The starting design was a 115-residue nanobody with no well-defined predicted position on its target, a DUF3775 domain-containing protein from Alphaproteobacteria.

Target sequence: MVLGEVLERLGDEAYAAETLVALEDLNLMVQVEAAGRPFGEDIGEYAAGASRRFAQIASDEDWLALMTALERADDAGTACLKHMLEWSLRHDAKSADEGCGGECTCERS

Starting nanobody: QLQLVESGGGLVQAGGSMRLSCAASRNILFFETGWHRQAPGKQRELVAKIDFLSTEYADSVKGRFTISRDNTKNTVYLQMNSLKVEDTAVYYCAATTFRNLRTYWGQGTQVTVSS

Modelled complex:
Amino acid sequence: MVLGEVLERLGDEAYAAETLVALEDLNLMVQVEAAGRPFGEDIGEYAAGASRRFAQIASDEDWLALMTALERADDAGTACLKHMLEWSLRHDAKSADEGCGGECTCERS
Amino acid sequence: QLQLVESGGGLVQAGGSMRLSCAASRNILFFETGWHRQAPGKQRELVAKIDFLSTEYADSVKGRFTISRDNTKNTVYLQMNSLKVEDTAVYYCAATTFRNLRTYWGQGTQVTVSS
């Protein structure tokens, strides 16, 4: 499966949620639930959104890090999603530190 | 912007081999790249595509054609073996960016397979 197909599937909220559950990473799950809450998003909505944001705005360095992670992964789908979620959570944390008044809508502009 | 320039096309006898090259004007690491072809009176069809995960081939060319990519030269290759008259077409290089799924096309190179 070429990466374009993986990215397309991860844009689907149901598939993204199933993929996140398949990771069996409880700490990541808690962080995703918390990150989605201010936007009224469930885990699938946040995960699919993270994949779309990564595709649109991630730096060349972020893409190279993804490629490195995928080279060593047993499953491209779960590894891809995990990388993009960790990236999205870091992005959310930076926006909060820059004083958006605690409202998470500022990051999404 | 991405510019793609194909080369290596020409006339070849059936059963012969030919290698097409596609030079990109910039780094193609973050692109899905590939080859399409269009025979006279037919629609353009996918021949092969490649990214850093895998390759994909049209059924009609499996086992005969091999796509490869040299990221240090920003070049995509199509090795065509056991050529058939049916492979006669204009071959186009294509590259699709992962960032916005925009596709860039080359101008094409003619491949003619004579019996």

The structures and binding effects described here are a computer model's plausible estimates, and none was measured. Each variant was compared with the parent, meaning the best design up to that point. Residues are numbered sequentially along each chain, without an antibody numbering scheme.

## F30P in CDR1

The F30P variant was predicted to bind less tightly than the parent. Proline removed an aromatic ring from the binder's first loop and restricted the backbone, and either change could have been costly. Neither design was placed reliably on the target, so there were no contacts to tell these explanations apart. F30 stayed.

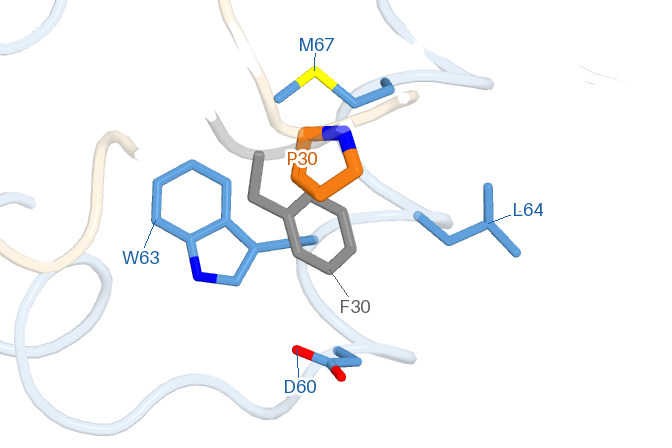
F30P, with the old side chain in gray, the new one in orange, and target residues D60, W63, L64 and M67 in blue. Throughout, dashed lines are the polar contacts of just the one model drawn; only those that persist from model to model count as bonds in the text.

## F98A in CDR3

F98A seemed to hurt predicted binding and was dropped. Alanine cut a large hydrophobic side chain in the binder's third loop down to a methyl group. That may have removed useful packing surface, though both complexes were too uncertain to show where.

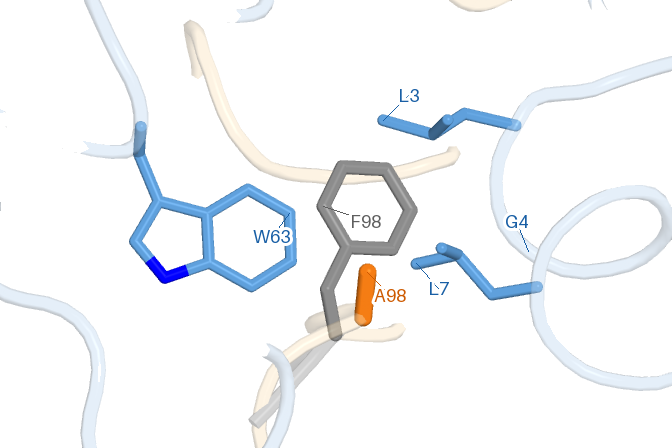
F98A with target residues L3, G4, L7 and W63.

## F30H in CDR1

With F30H in place, the binder underperformed the parent in the predictions. Histidine kept a flat ring but made it smaller and more polar. Again no dependable contacts were available, but the losses with both proline and histidine suggested a preference for a large, nonpolar side chain. The binder kept F30.

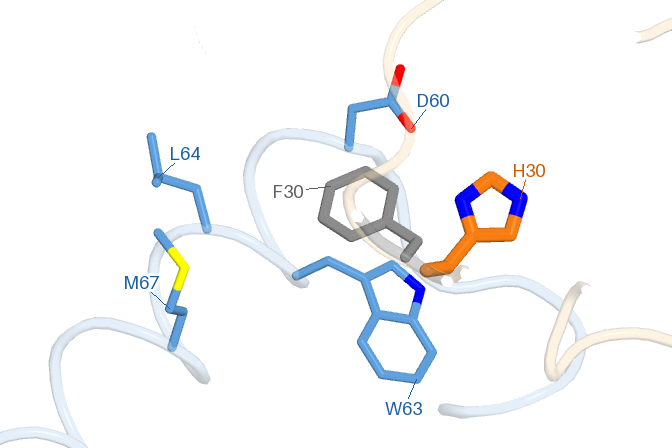
F30H with target residues D60, W63, L64 and M67.

## F98S in CDR3

The F98S variant was expected to hold the target more weakly than the parent, and it was set aside. Its position on the target was also unresolved. Polar serine and nonpolar alanine had now both fallen short, which pointed to the missing ring as the likely common cause.

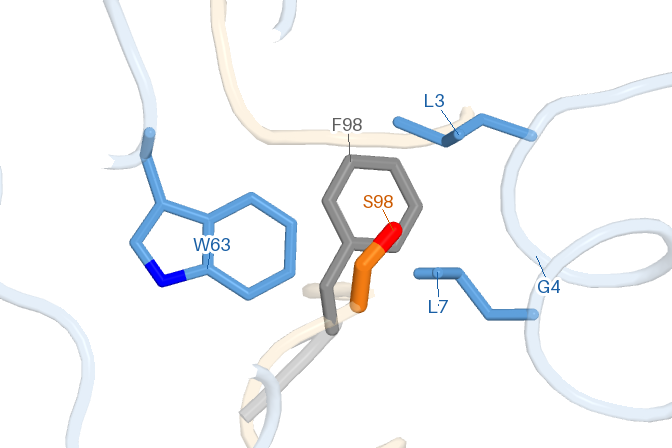
F98S alongside target residues L3, G4, L7 and W63.

## L53M in CDR2

L53M seemed not to matter for computed binding. Methionine is hydrophobic and close to leucine in size, but unbranched and more flexible. With neither design settled on the target, the tie said little about what this position needed, and L53 remained.

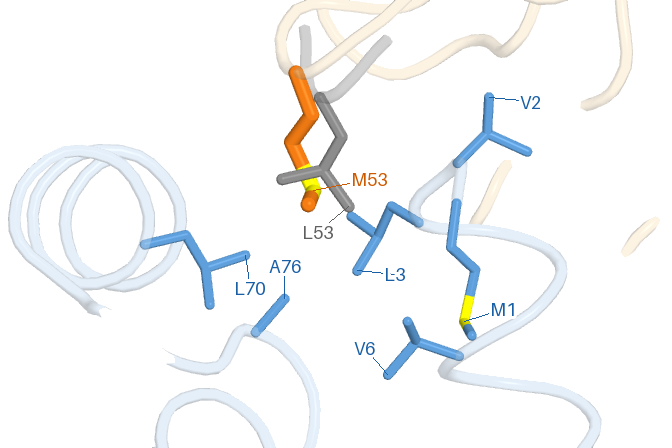
L53M with target residues M1, V2, L3, V6, L70 and A76.

## S54G in CDR2

With S54G in place, the binder far outperformed the parent in the predictions, and this variant became the new parent. The nanobody now had a well-defined position, with CDR2 against the target's N-terminal residues.

G54 itself only grazed target M1 and V2, so direct contact hardly explained so large a gain. Glycine needs little room and allows backbone angles that other residues disfavor. It may have let CDR2 turn in a way that brought neighboring residues onto the target.

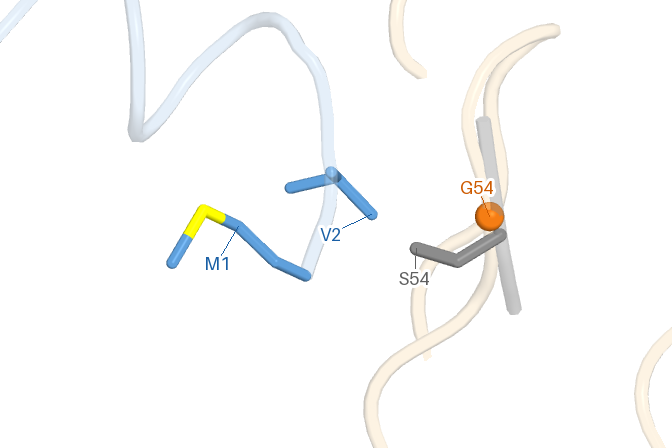
S54G with target residues M1 and V2.

## F52V in CDR2

The F52V variant was predicted to bind about as well as the parent. The binder's F52 had rested against target L3, M67 and L70, and valine kept L3 and M67 while losing L70. A smaller hydrophobic side chain was apparently enough for this patch, but it offered no advantage and was not adopted.

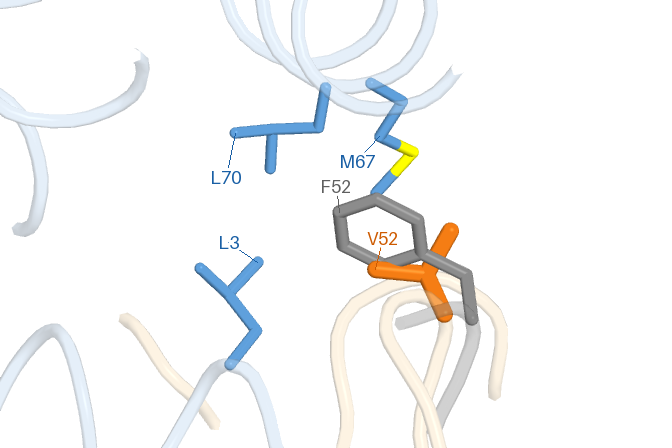
F52V with target residues L3, M67 and L70.

## I50V in CDR2

I50V appeared to make no difference to modelled binding. Isoleucine and the slightly smaller valine each made only glancing contact with target V2, so the deleted methyl group was probably doing little at the interface. The parent kept I50.

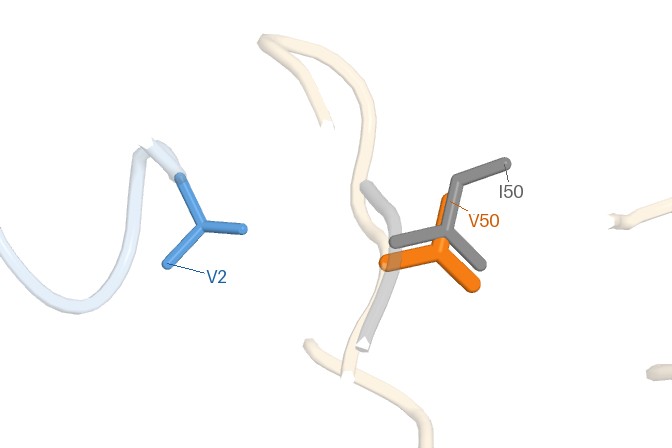
I50V with target residue V2.

## F98S on the G54 parent

Carrying F98S, the binder fell far below the parent in predicted binding. This time the parent's structure showed what was at stake: F98 lay against target L3, G4, L7 and W63, a largely nonpolar helical surface. Having no side chain, G4 plausibly left room for the ring to sit close. Small, polar serine was a poor substitute for that packing, and the variant no longer had a clear placement. F98 was retained.

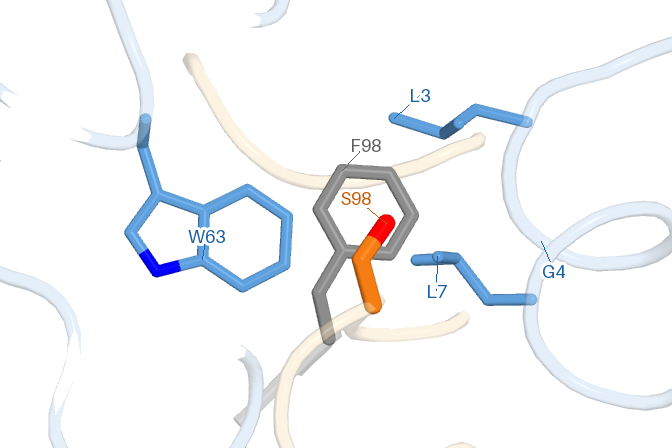
F98S shown with L3, G4, L7 and W63 of the target.

## R99M in CDR3

The R99M variant was predicted to bind much less tightly than the parent and was discarded. The binder's R99 had formed a salt bridge with target D60 and a hydrogen bond to the backbone of target A58. Methionine is also long and flexible, but its side chain can make neither interaction. The modelled complex became uncertain, suggesting that these polar contacts helped anchor CDR3.

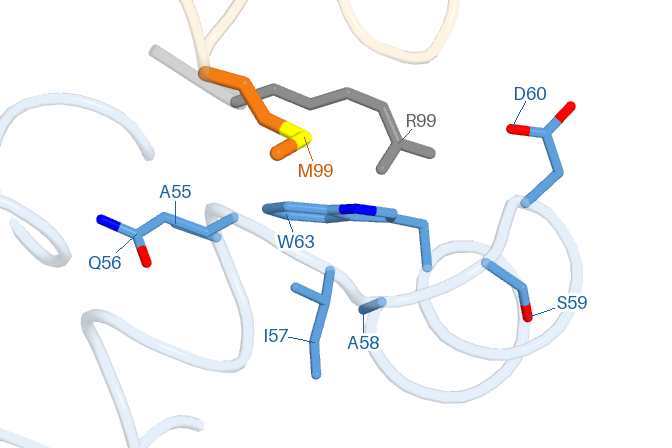
R99M with target residues A55 through D60 and W63.

## F52W in CDR2

F52W seemed to weaken predicted binding, so F52 stayed. Where phenylalanine had reached target L3, M67 and L70, tryptophan kept only M67, and the binder's F98 also lost its contact with target G4. Since valine had been tolerated, the likely problem was excess bulk, with the double ring nudging nearby parts of the interface out of position.

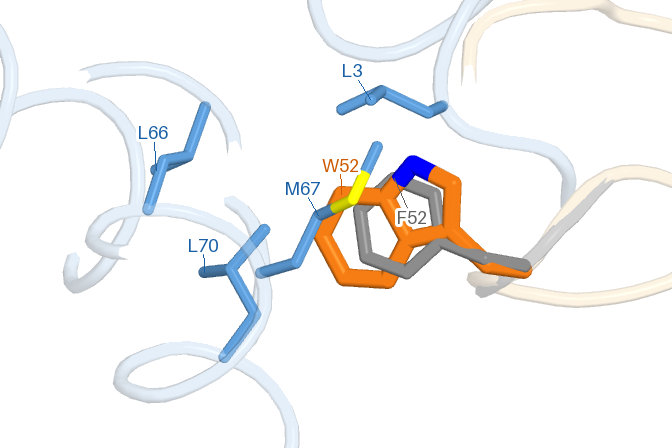
F52W with target residues L3, L66, M67 and L70.

## L101F in CDR3

With L101F in place, the binder outperformed the parent in the calculations, and the substitution was carried forward. Leucine had made no consistent contact with the target, whereas phenylalanine lay against target L7 and E8. Its longer reach and flat face probably let it cover that side of the helix.

Contacts appeared elsewhere too. The binder's L53 met target M1, and its R99 gained a hydrogen bond to the backbone of target A55, so part of the benefit may have come from a better overall fit.

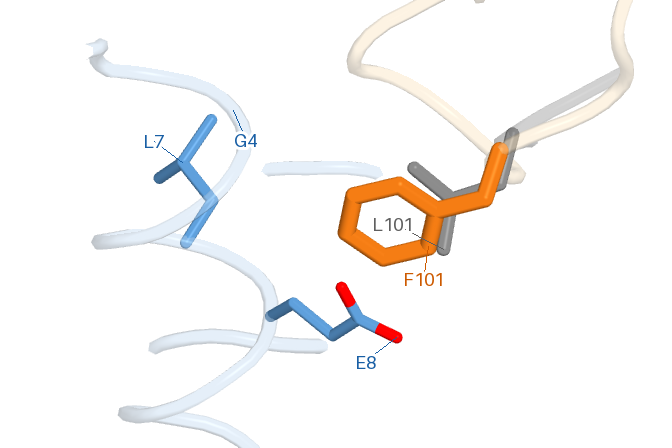
L101F with target residues G4, L7 and E8.

## D51T in CDR2

The D51T variant was expected to bind far more weakly than the parent. The binder's D51 had nestled against target V2 and L3 and formed hydrogen bonds to the backbone of L3 and G4. Those two residues begin a helix, where exposed backbone NH groups make good partners for a carboxylate. Neutral, branched threonine probably could not cap the helix in the same way, and the variant lost its defined position on the target. D51 was kept.

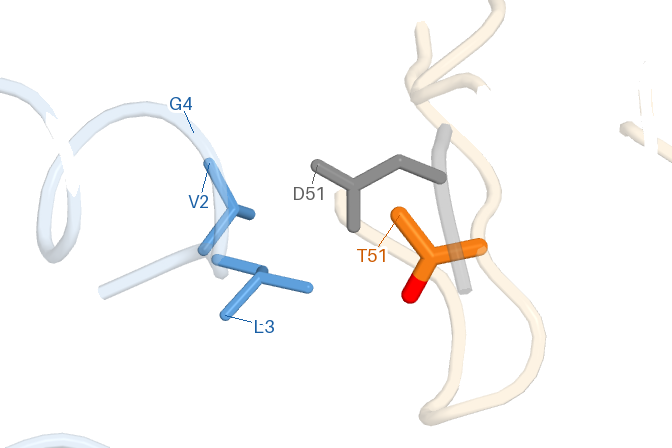
D51T with target residues V2, L3 and G4.

## L53I in CDR2

L53I seemed to hurt predicted binding badly and was rejected. Leucine had contacted target M1, V2, L3 and A76. Isoleucine held on to V2 and L3 but traded the others for L70. Meanwhile, the binder's E56 lost target M1, and its F101 lost target L7 and E8.

Isoleucine has the same atoms as leucine but branches closer to the backbone, which may have shifted how the whole binder sat. A shape effect would also fit the earlier tie with unbranched methionine, although that comparison lacked a reliable structure.

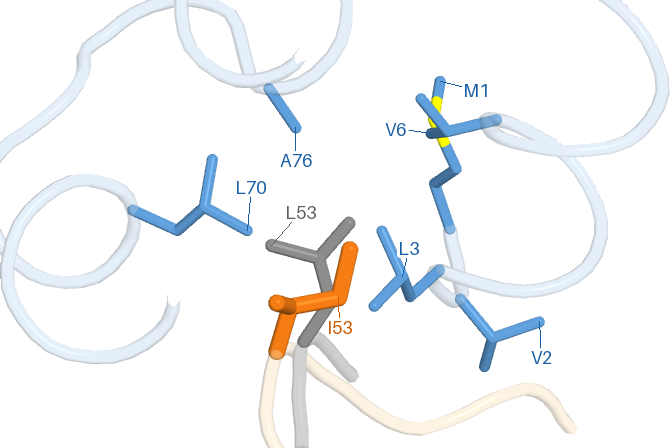
L53I with target residues M1, V2, L3, V6, L70 and A76.

## E56V in CDR2

With E56V, the binder surpassed the parent in predicted binding and took its place. The binder's E56 had touched target M1 and V2, but it also held a negative charge near target E5. Valine preserved both contacts without the charge, and the binder's K49 now packed against E5. Relief of the repulsion between the glutamates was a likely reason for the gain.

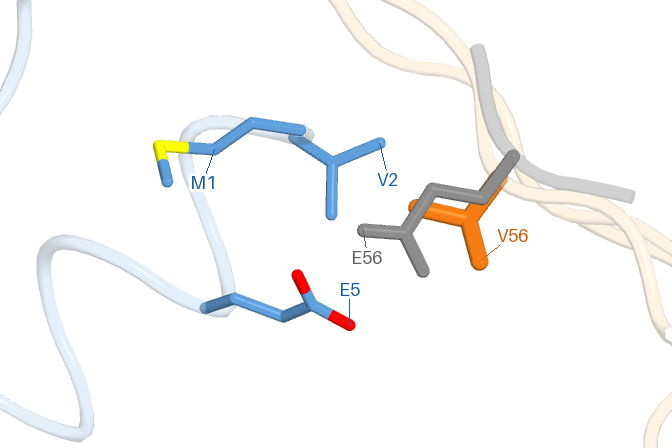
E56V with target residues M1, V2 and E5.

## F52V on the V56 parent

The F52V variant was again predicted to bind about as tightly as its parent. By now the binder's F52 lay against target M67 and E71, while valine contacted L3 and M67. M67 was the constant partner in both comparisons, and the contacts around it seemed interchangeable. The parent was left unchanged.

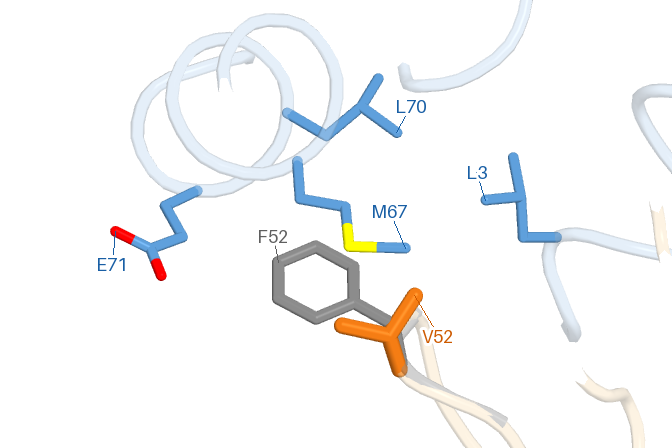
F52V with target residues L3, M67, L70 and E71.

## E32L in CDR1

E32L seemed to help computed binding and was built into the parent. Both side chains rested against target V2, so no new partner accounted for the improvement. Leucine may simply have been a better chemical match for valine, sparing the cost of partly burying a charge against a nonpolar group.

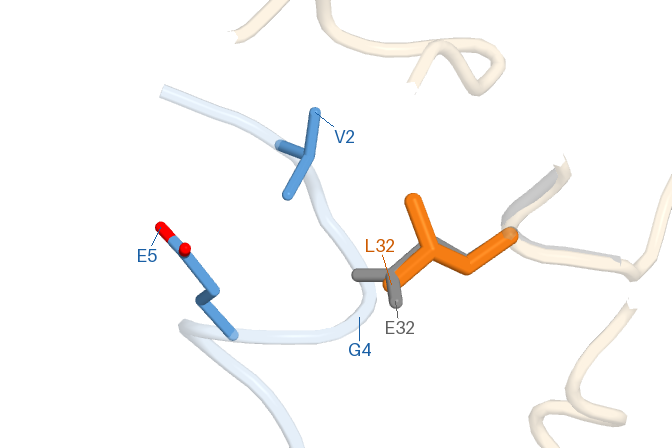
E32L with target residues V2, G4 and E5.

## T55Y in CDR2

With T55Y in place, the binder roughly matched the parent in the predictions. T55 had made a backbone-to-backbone hydrogen bond with target M1. Tyrosine merely brushed target M1 and V2, and the binder's V56 lost its contact with M1. The contacts did not explain why these losses had so little effect. T55 stayed.

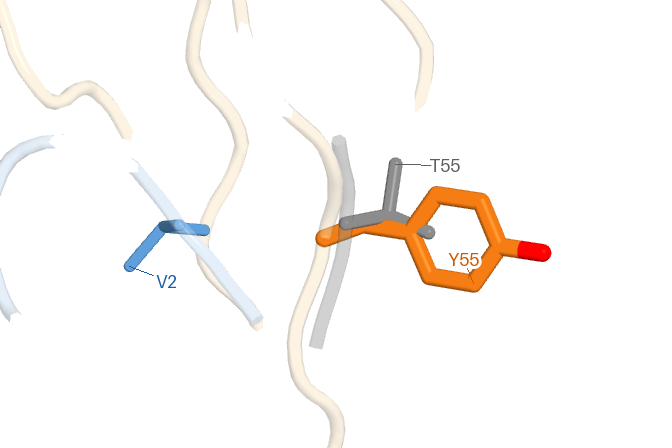
T55Y with target residue V2.

## The resulting design

The best design overall combined S54G, L101F, E56V and E32L, and it was predicted to bind far better than the start.

Final nanobody: QLQLVESGGGLVQAGGSMRLSCAASRNILFFLTGWHRQAPGKQRELVAKIDFLGTVYADSVKGRFTISRDNTKNTVYLQMNSLKVEDTAVYYCAATTFRNFRTYWGQGTQVTVSS

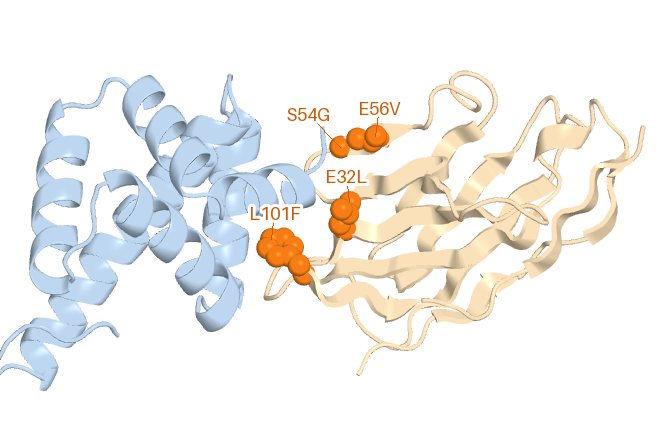
The whole final complex, with the target in pale blue, the binder in pale orange and the side chains that differ from the start as orange spheres.

## What this target wants from a binder

The predictions favored a CDR2 fitted closely around the target's N-terminus. In the binder, that meant glycine at 54, aspartate at 51 to hydrogen-bond with the start of the target's first helix, and leucine at 53 against target M1, V2, L3 and A76. Nonpolar side chains did better than glutamate at binder positions 32 and 56, both beside target V2, while the binder's K49 formed a salt bridge with target E5.

Over the target's helices, the predictions favored aromatic rings: binder F98 on target L3, G4, L7 and W63, binder F101 on target L7 and E8, and binder F30 on target D60, W63 and M67. The binder's R99 supplied a positive charge for target D60 and a hydrogen bond to the backbone of target A58.

Valine at binder position 50 or 52 and tyrosine at 55 were tolerated without predicted benefit. The changes to avoid were proline or histidine at 30, threonine at 51, tryptophan at 52, isoleucine at 53, a small side chain at 98, and uncharged methionine in place of R99.